Biochemist: The target is a bacterial GIY-YIG domain-containing protein, possibly one domain of a longer chain. Its sequence is MTWYFYVVQTVKGALYAGITTNVRRRYHEHVTGSRKAAKFLRANPPSKLVFKCRIGSRSLALKVEYRFKRLPKRSKEAIIRTGVLHFDRKSGEIQQ
The starting binder is a nanobody, with this sequence: EVQLVESGGGLVQAGGSLRLSCVASGITIGNYLMAWYRQPPGNERDWVATIRGSRTWYADSVKGRFTVSRDNAKNTLYLQMNSLEPEDTATYYCWDGLRNIWGQGTLVTVSS

In silico complex, binder last:
């Protein structure tokens, strides 16, 4: 089962990062604002999906998500703008 | 098959009011995420207001002046715009967030 990393931008410009096996389904859950939606995105509605990337295993996707969340804002914005995320397939370290 | 059609735009003096309507056909708007956006002449499309269920969110520039609402019996989304300013001049678009469907827009011109 293949895991993806994705980033949602809210209407006020905040970024939410997550992982899933199905980006379209997960994004729709966030848009509906049901109990399946992330608590943050229930309070801060999405405006658009700004990034997605195929990762592989759940373990690797979690590592990439963790590393992305700790990146400087400038680096996050660069990844979103370019649409490119380079990461180490073993550690999940994001290559700047 | 599925359409959002905006209406209610026009020319209005600064300080005036307008109510925009967005009628949906081919879908039921229900309690799902919907929004108003606007595109000033020669500029990017900006977010204005969002409704989901009974909750509403507004851009800082319109908060206190604009009210988004819906009438499910009429399958219609509304934007009540009060205390209009020349900076509110734009084409206003209705957006269905669940299906990512846009209307064609309605022009609002606010004269000083």
């Amino acid at each position: 089962m293949t895991w993806y990393f994705y980033v949602v931008q809210t209407v006020k410009g905040a970024l939410y990062a997550g992982i899933t096996t199905n980006v379209r389904r997960r994004y729709h859950e966030h848009v509906t604002g049901s109990r399946k939606a992330a608590k943050f995105l229930r309070a801060n509605p999405p405006s658009k999906l700004v990034f997605k990337c195929r990762i592989g295993s759940r373990s690797l996707a979690l590592k990439v998500e963790y590393r992305f969340k700790r990146l400087p804002k400038r680096s996050k914005e660069a990844i979103i703008r370019t649409g490119v995320l380079h990461f180490d397939r073993k550690s999940g370290e994001i290559q700047q | 098959e599925v359409q959002l059609v905006e209406s209610g735009g026009g020319l209005v003096q600064a300080g005036g009011s307008l109510r925009l309507s967005c009628v949906a056909s081919g879908i039921t708007i229900g309690n799902y995420l919907m929004a108003w956006y606007r595109q000033p002449p020669g500029n990017e499309r900006d977010w204005v207001a969002t409704i989901r269920g009974s909750r509403t969110w507004y851009a800082d520039s319109v908060k206190g002046r604009f009210t988004v609402s819906r009438d499910n019996a009429k399958n219609t989304l509304y934007l009540q715009m009060n205390s209009l300013e020349p900076e509110d001049t734009a084409t206003y678009y209705c957006w269905d967030g669940l299906r990512n469907i846009w209307g064609q827009g309605t022009l609002v011109t606010v004269s000083s």
Both are numbered sequentially along the chains shown, not by an antibody scheme. Where does the nanobody sit?

Structural biologist: On a site that mixes helix and loop. The target offers helical residues R24, Y27, H28, H30, V31 and T32, then L41, R42 and A43, with loop residues V11, K12, G33, P45 and P46 and strand residue S47 around them. On the binder, L33 in CDR1 packs against the target's V31, and framework W47 lies on V11 and K12. In CDR2, T50 touches P45, W57 packs on P45 and hydrogen-bonds to the backbone of A43, and R52 reaches several backbone positions at once. All of this, structures and outcomes alike, is computed at the interface and not measured, so whether any design truly binds is unknown.

Biochemist: The first step takes CDR2 of that starting design and makes R52->Y. What happens?

Structural biologist: R52->Y is a poorer predicted binder. The arginine's side chain hydrogen-bonds to the backbone of the target's H30, V31, L41 and R42 and packs on G33 and R42. With Y52, the model settles on no trustworthy placement. Tyrosine is aromatic and uncharged, so it probably can't replace that set of bonds. The start remains the best design so far.

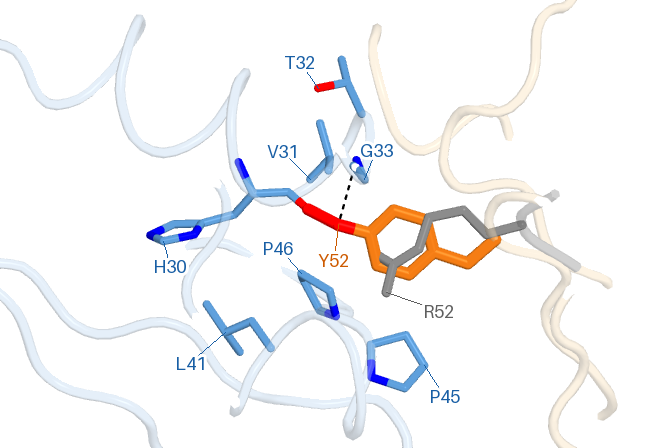
Close-up of R52->Y on the binder, with the old side chain in gray, the new one in orange and target residues including H30, V31, G33 and L41 in blue. These views use one predicted model apiece and draw its polar contacts as dashes; the description keeps to bonds found in a majority of the models.

Biochemist: Same position, still on the starting design: R52->S?

Structural biologist: A large predicted loss. Serine is polar but much shorter than arginine, so it likely can't span to the backbone of H30, V31, L41 and R42. No reliable interface is predicted, and the start stays in place.

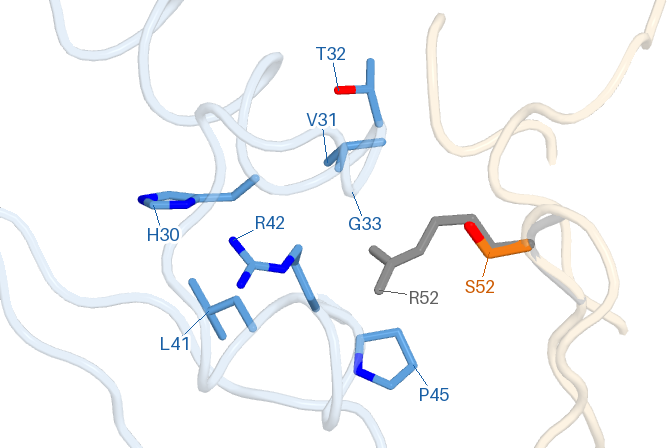
Close-up of R52->S laid onto the earlier design's pose, with target residues including H30, V31, L41 and R42.

Biochemist: Next is T50->M, also in CDR2 and also on the start.

Structural biologist: The modelled interaction gets weaker. T50 is a small residue resting on the target's P45. Methionine is longer and bulkier, and may not fit in that space; the prediction can't place M50 with confidence. The start is kept.

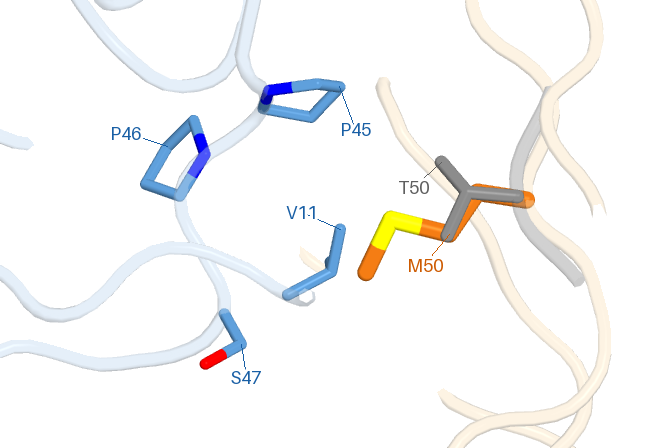
Close-up of T50->M, with target residues V11, P45, P46 and S47.

Biochemist: Then Y58->R, near the end of CDR2, on the same background.

Structural biologist: Y58->R leaves the prediction essentially unchanged. Y58 only grazes the target's K12, and R58 does the same. A residue with so little contact has little to lose or gain, which probably explains the flat result. The mutation isn't carried forward.

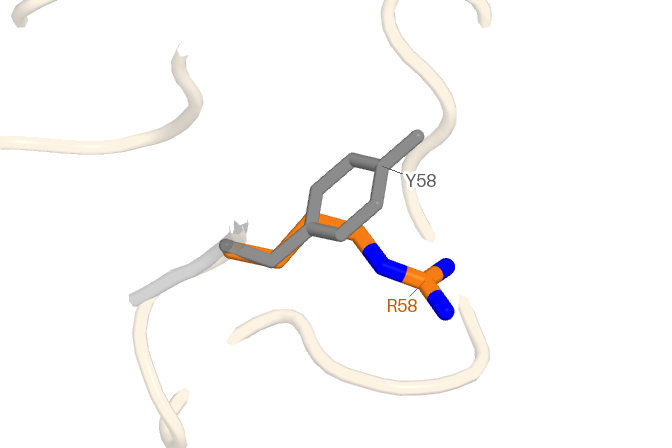
Close-up of Y58->R, where no target residue is close enough to be drawn.

Biochemist: Now CDR3. The step is G97->N on the starting design.

Structural biologist: No real change in predicted strength, though the contacts look richer. G97 has only a marginal touch on V31. N97 packs on V31, and its side chain hydrogen-bonds to Y27 and to the backbone of P46 and S47, while the binder's Y37 gains a hydrogen bond to S47. The contacts don't explain why all this brings no advantage. The start is still the best design so far.

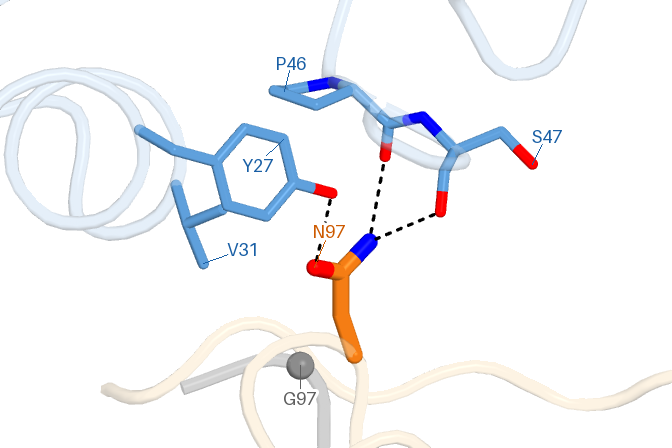
Close-up of G97->N, with target residues Y27, V31, P46 and S47.

Biochemist: In CDR1, the start is given L33->A.

Structural biologist: That makes a poorer predicted binder. L33 packs on the target's V31, one nonpolar side chain against another. Alanine is nonpolar too, but smaller, so it likely covers less of that surface. The pose is no longer dependable, and L33 stays.

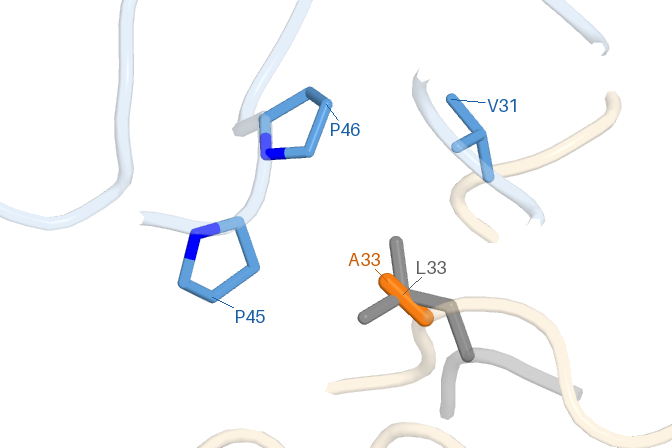
Close-up of L33->A, with target residues V31, P45 and P46.

Biochemist: And L33->K, on the same design?

Structural biologist: The predicted loss is large. Lysine brings a positive charge to a spot where leucine met nonpolar V31, a poor match in all likelihood. No convincing interface comes out of the model, so the start is retained.

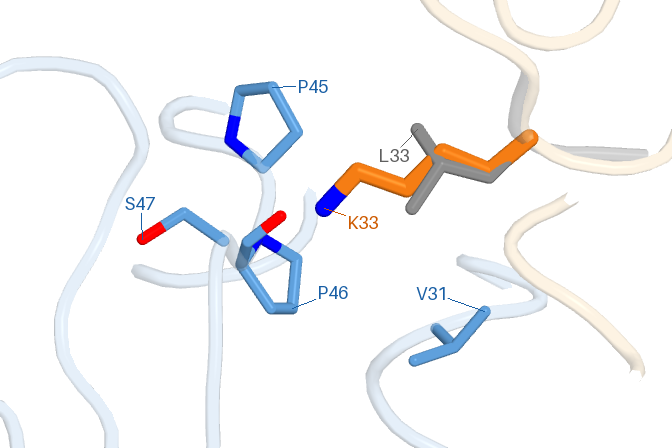
Close-up of L33->K laid onto the earlier design's pose, with target residues V31, P45, P46 and S47.

Biochemist: Back to CDR2 of the start, with R52->K.

Structural biologist: The modelled interaction becomes much weaker. Lysine keeps the positive charge, yet the model finds no secure placement for it. Charge alone therefore seems not to be enough; lysine has fewer hydrogen-bonding groups than arginine, which held four backbone positions. R52 remains.

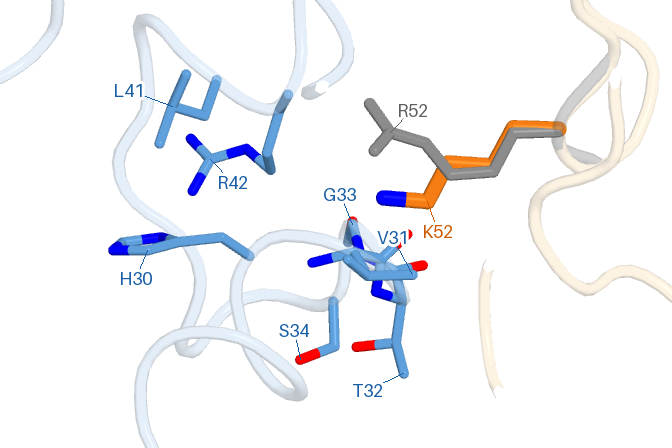
Close-up of R52->K laid onto the earlier design's pose, with target residues including H30, V31, L41 and R42.

Biochemist: L33->W is the next step, again on the start.

Structural biologist: Another large predicted loss. Tryptophan is nonpolar enough to suit V31, but far bulkier than leucine, and may be too big for this place. Its contacts can't be read with any confidence. The start holds.

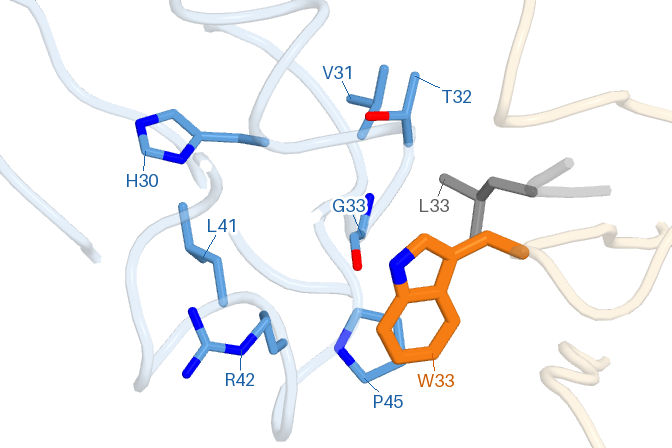
Close-up of L33->W, with target residues including V31, G33, L41 and P45.

Biochemist: What about R52->M on that same starting design?

Structural biologist: R52->M comes out about level. The arginine's backbone hydrogen bonds go, but M52 packs on V31, G33, P45 and P46, and L33 gains a backbone-to-backbone hydrogen bond with V31. Nonpolar packing by a long side chain may make up for the lost polar contacts. Being no better, it is not adopted.

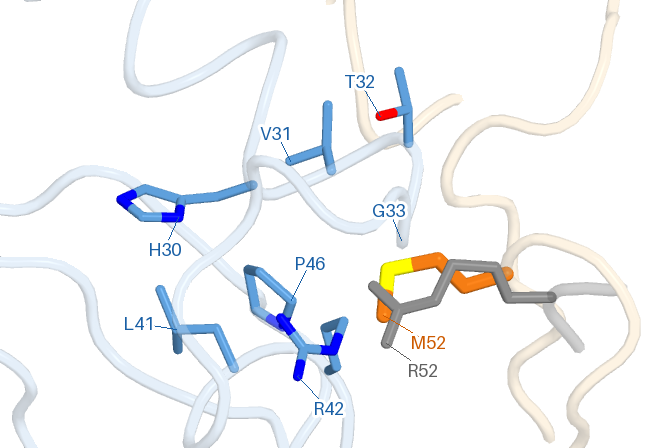
Close-up of R52->M, with target residues including V31, G33, R42 and P46.

Biochemist: T50->Q follows, with the start as the background.

Structural biologist: It is a much poorer predicted binder. Like methionine, glutamine is longer than the threonine that rests on P45, and it may crowd the same space. The predicted arrangement is too uncertain to interpret. T50 is kept.

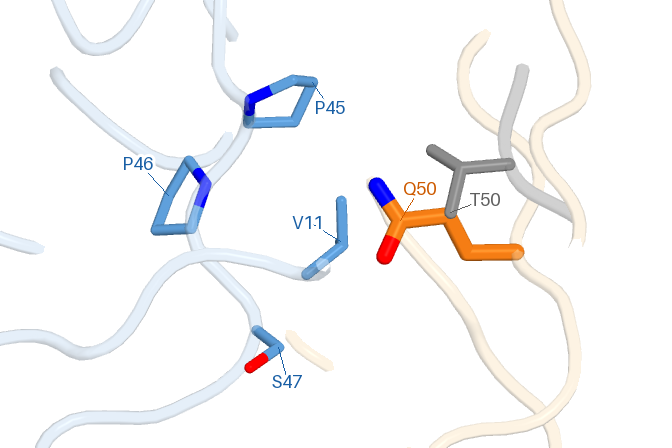
Close-up of T50->Q, with target residues V11, P45, P46 and S47.

Biochemist: R52->Q, still on the start?

Structural biologist: A severe predicted loss. Glutamine can hydrogen-bond, but it is shorter than arginine and uncharged, so it probably can't keep the bonds to H30, V31, L41 and R42 together. The model offers no firm pose, and the best design so far is unchanged.

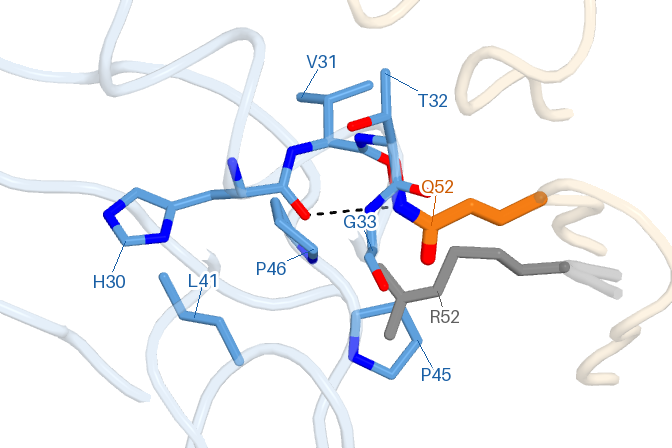
Close-up of R52->Q, with target residues including H30, V31, L41 and P45.

Biochemist: And the opposite charge, R52->D, on the same design?

Structural biologist: The modelled interaction weakens greatly. Aspartate is short and negative, so it likely can't reach the backbone positions that arginine holds. The target's own R42 is nearby, but any attraction to it doesn't rescue the prediction, which has no settled interface. The start carries on.

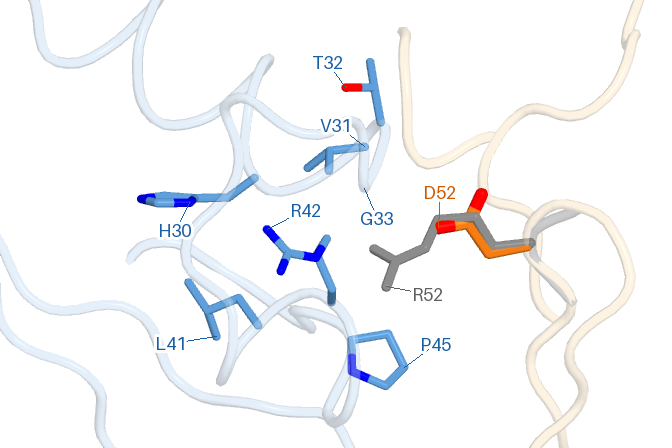
Close-up of R52->D laid onto the earlier design's pose, with target residues including H30, V31, L41 and R42.

Biochemist: The next step returns to CDR3 of the start, with L98->F.

Structural biologist: This one is a better predicted binder, by a clear margin. L98 makes only slight contact with H28, V31 and T32. F98 packs properly on H28 and V31, probably because its larger aromatic ring covers more of the helix. L98->F is carried forward, and the start plus F98 becomes the best design so far.

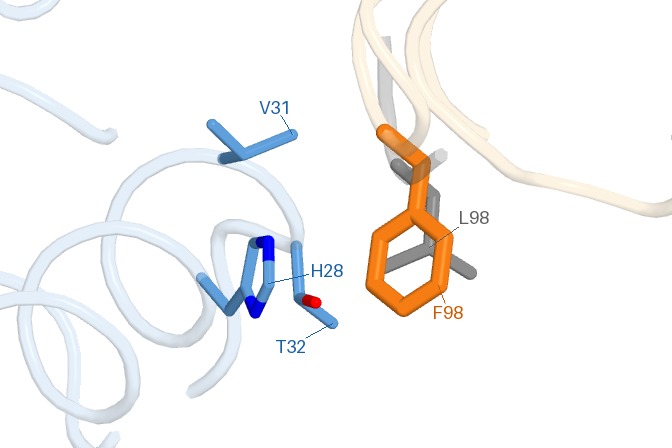
Close-up of L98->F, with target residues H28, V31 and T32.

Biochemist: With F98 in place, the step is L33->I.

Structural biologist: A large predicted loss. I33 still packs on V31, but its neighbours suffer: R52 loses its hydrogen bond to the backbone of V31, and F98 no longer packs there. Isoleucine is as nonpolar as leucine but differently branched, which may be enough to disturb the surroundings. L33 is retained.

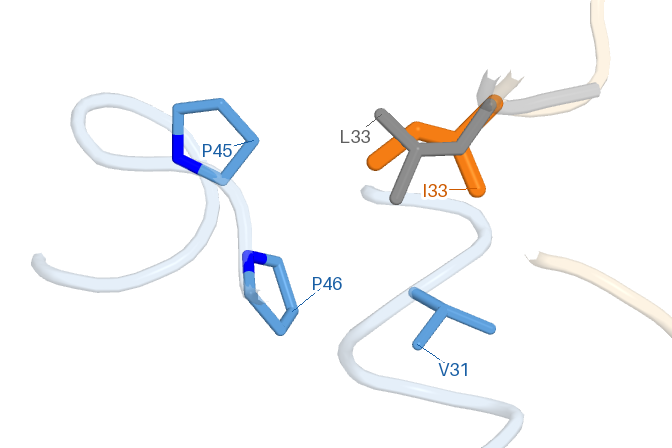
Close-up of L33->I in the design carrying F98, with target residues V31, P45 and P46.

Biochemist: R52->K comes up again, this time on the design with F98.

Structural biologist: The predicted loss is again large. R52 here still bonds to the backbone of H30, V31, L41 and R42 and packs on G33. Lysine gives no dependable pose, as on the start, so the better CDR3 contact doesn't appear to compensate for losing arginine. The F98 design stands.

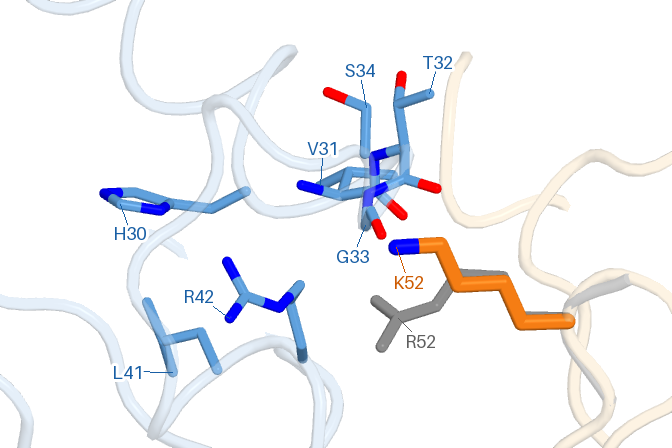
Close-up of R52->K in the design carrying F98, laid onto the earlier design's pose, with target residues including H30, V31, L41 and R42.

Biochemist: Still keeping F98, what does G97->P do?

Structural biologist: It brings a large predicted gain. P97 makes a hydrogen bond from its own backbone to Y27, where G97 barely met V31. Nearby, R52 adds packing on T32, F98 gains R24 but gives up V31, and W95 exchanges packing on S47 for a hydrogen bond to its backbone. Proline is rigid where glycine is flexible, so it may hold the loop in a favourable shape. The best design so far now carries G97->P/L98->F.

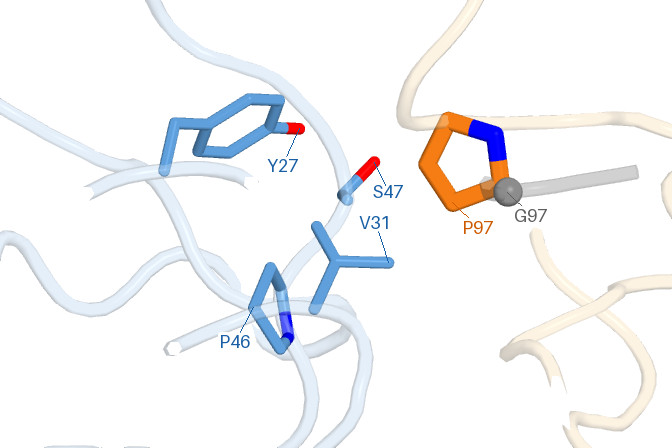
Close-up of G97->P in the design carrying F98, with target residues Y27, V31, P46 and S47.

Biochemist: On that double mutant, R52->I is tried.

Structural biologist: R52->I makes the modelled interaction far weaker. In this design R52 packs on T32, G33 and R42 and hydrogen-bonds to the backbone of R42. Isoleucine is shorter and can't form that side-chain bond, a likely part of the loss. The interface can't be predicted reliably, and R52 stays.

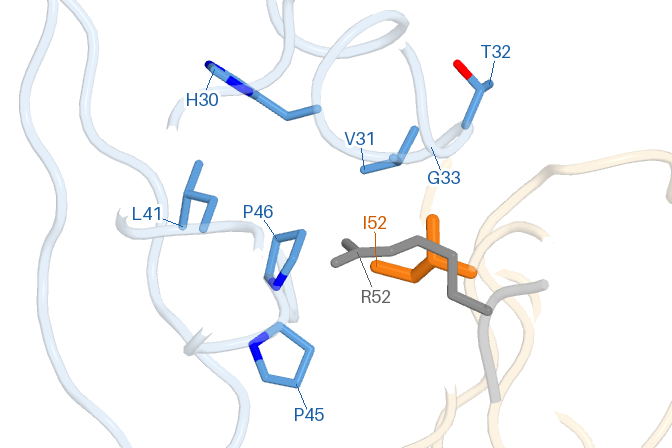
Close-up of R52->I in the design carrying P97 and F98, with target residues including V31, T32, G33 and L41.

Biochemist: And L33->I, now with both P97 and F98 present?

Structural biologist: Roughly a tie. L33 packs on V31 and P45; I33 keeps V31 but drops P45, while F98 picks up packing on V31. That exchange may balance out. The same mutation costs a great deal without P97, so its effect depends on the surroundings. It isn't adopted.

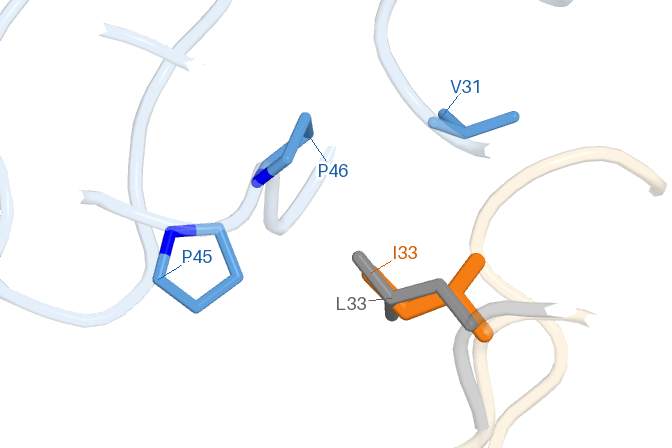
Close-up of L33->I in the design carrying P97 and F98, with target residues V31, P45 and P46.

Biochemist: That is the last step. Which design is best overall?

Structural biologist: The start with G97->P/L98->F, a far better predicted binder than the start alone and with a confidently modelled interface. Its sequence is EVQLVESGGGLVQAGGSLRLSCVASGITIGNYLMAWYRQPPGNERDWVATIRGSRTWYADSVKGRFTVSRDNAKNTLYLQMNSLEPEDTATYYCWDPFRNIWGQGTLVTVSS

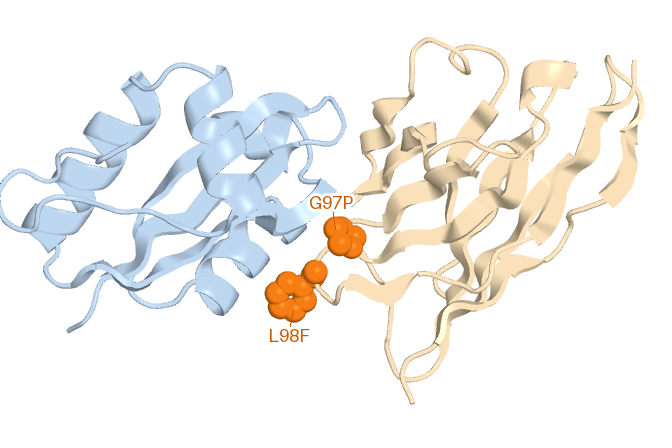
The whole final complex, with the target in pale blue, the binder in pale orange and the side chains that differ from the start as orange spheres.

Biochemist: So what does this target want from a binder?

Structural biologist: The predictions favor a medium-sized nonpolar residue at 33, facing V31. Leucine is the safe choice; isoleucine holds level only with P97 and F98 present, and alanine, lysine and tryptophan all lose. At 50, beside P45, they favor small threonine over the longer methionine and glutamine.

Position 52 favors arginine, which can bond to the target's backbone and pack as well. Lysine fails twice, so positive charge isn't sufficient. Methionine matches arginine on the start, so the bonds aren't strictly required there, but it is untested in the final design. Tyrosine, serine, glutamine, aspartate and isoleucine are best avoided.

In CDR3, an aromatic phenylalanine at 98 suits the helix around H28. Proline at 97 is favored too, though it is tested only alongside F98, so its benefit may depend on that partner. Position 58 hardly matters, at least between tyrosine and arginine.

W47, W57 and W95 also make contacts in the final model, but no step tests them. Nor does any step test K63, whose positive charge sits close to the target's K12, an unfavourable pairing that a neutral or negative residue might relieve.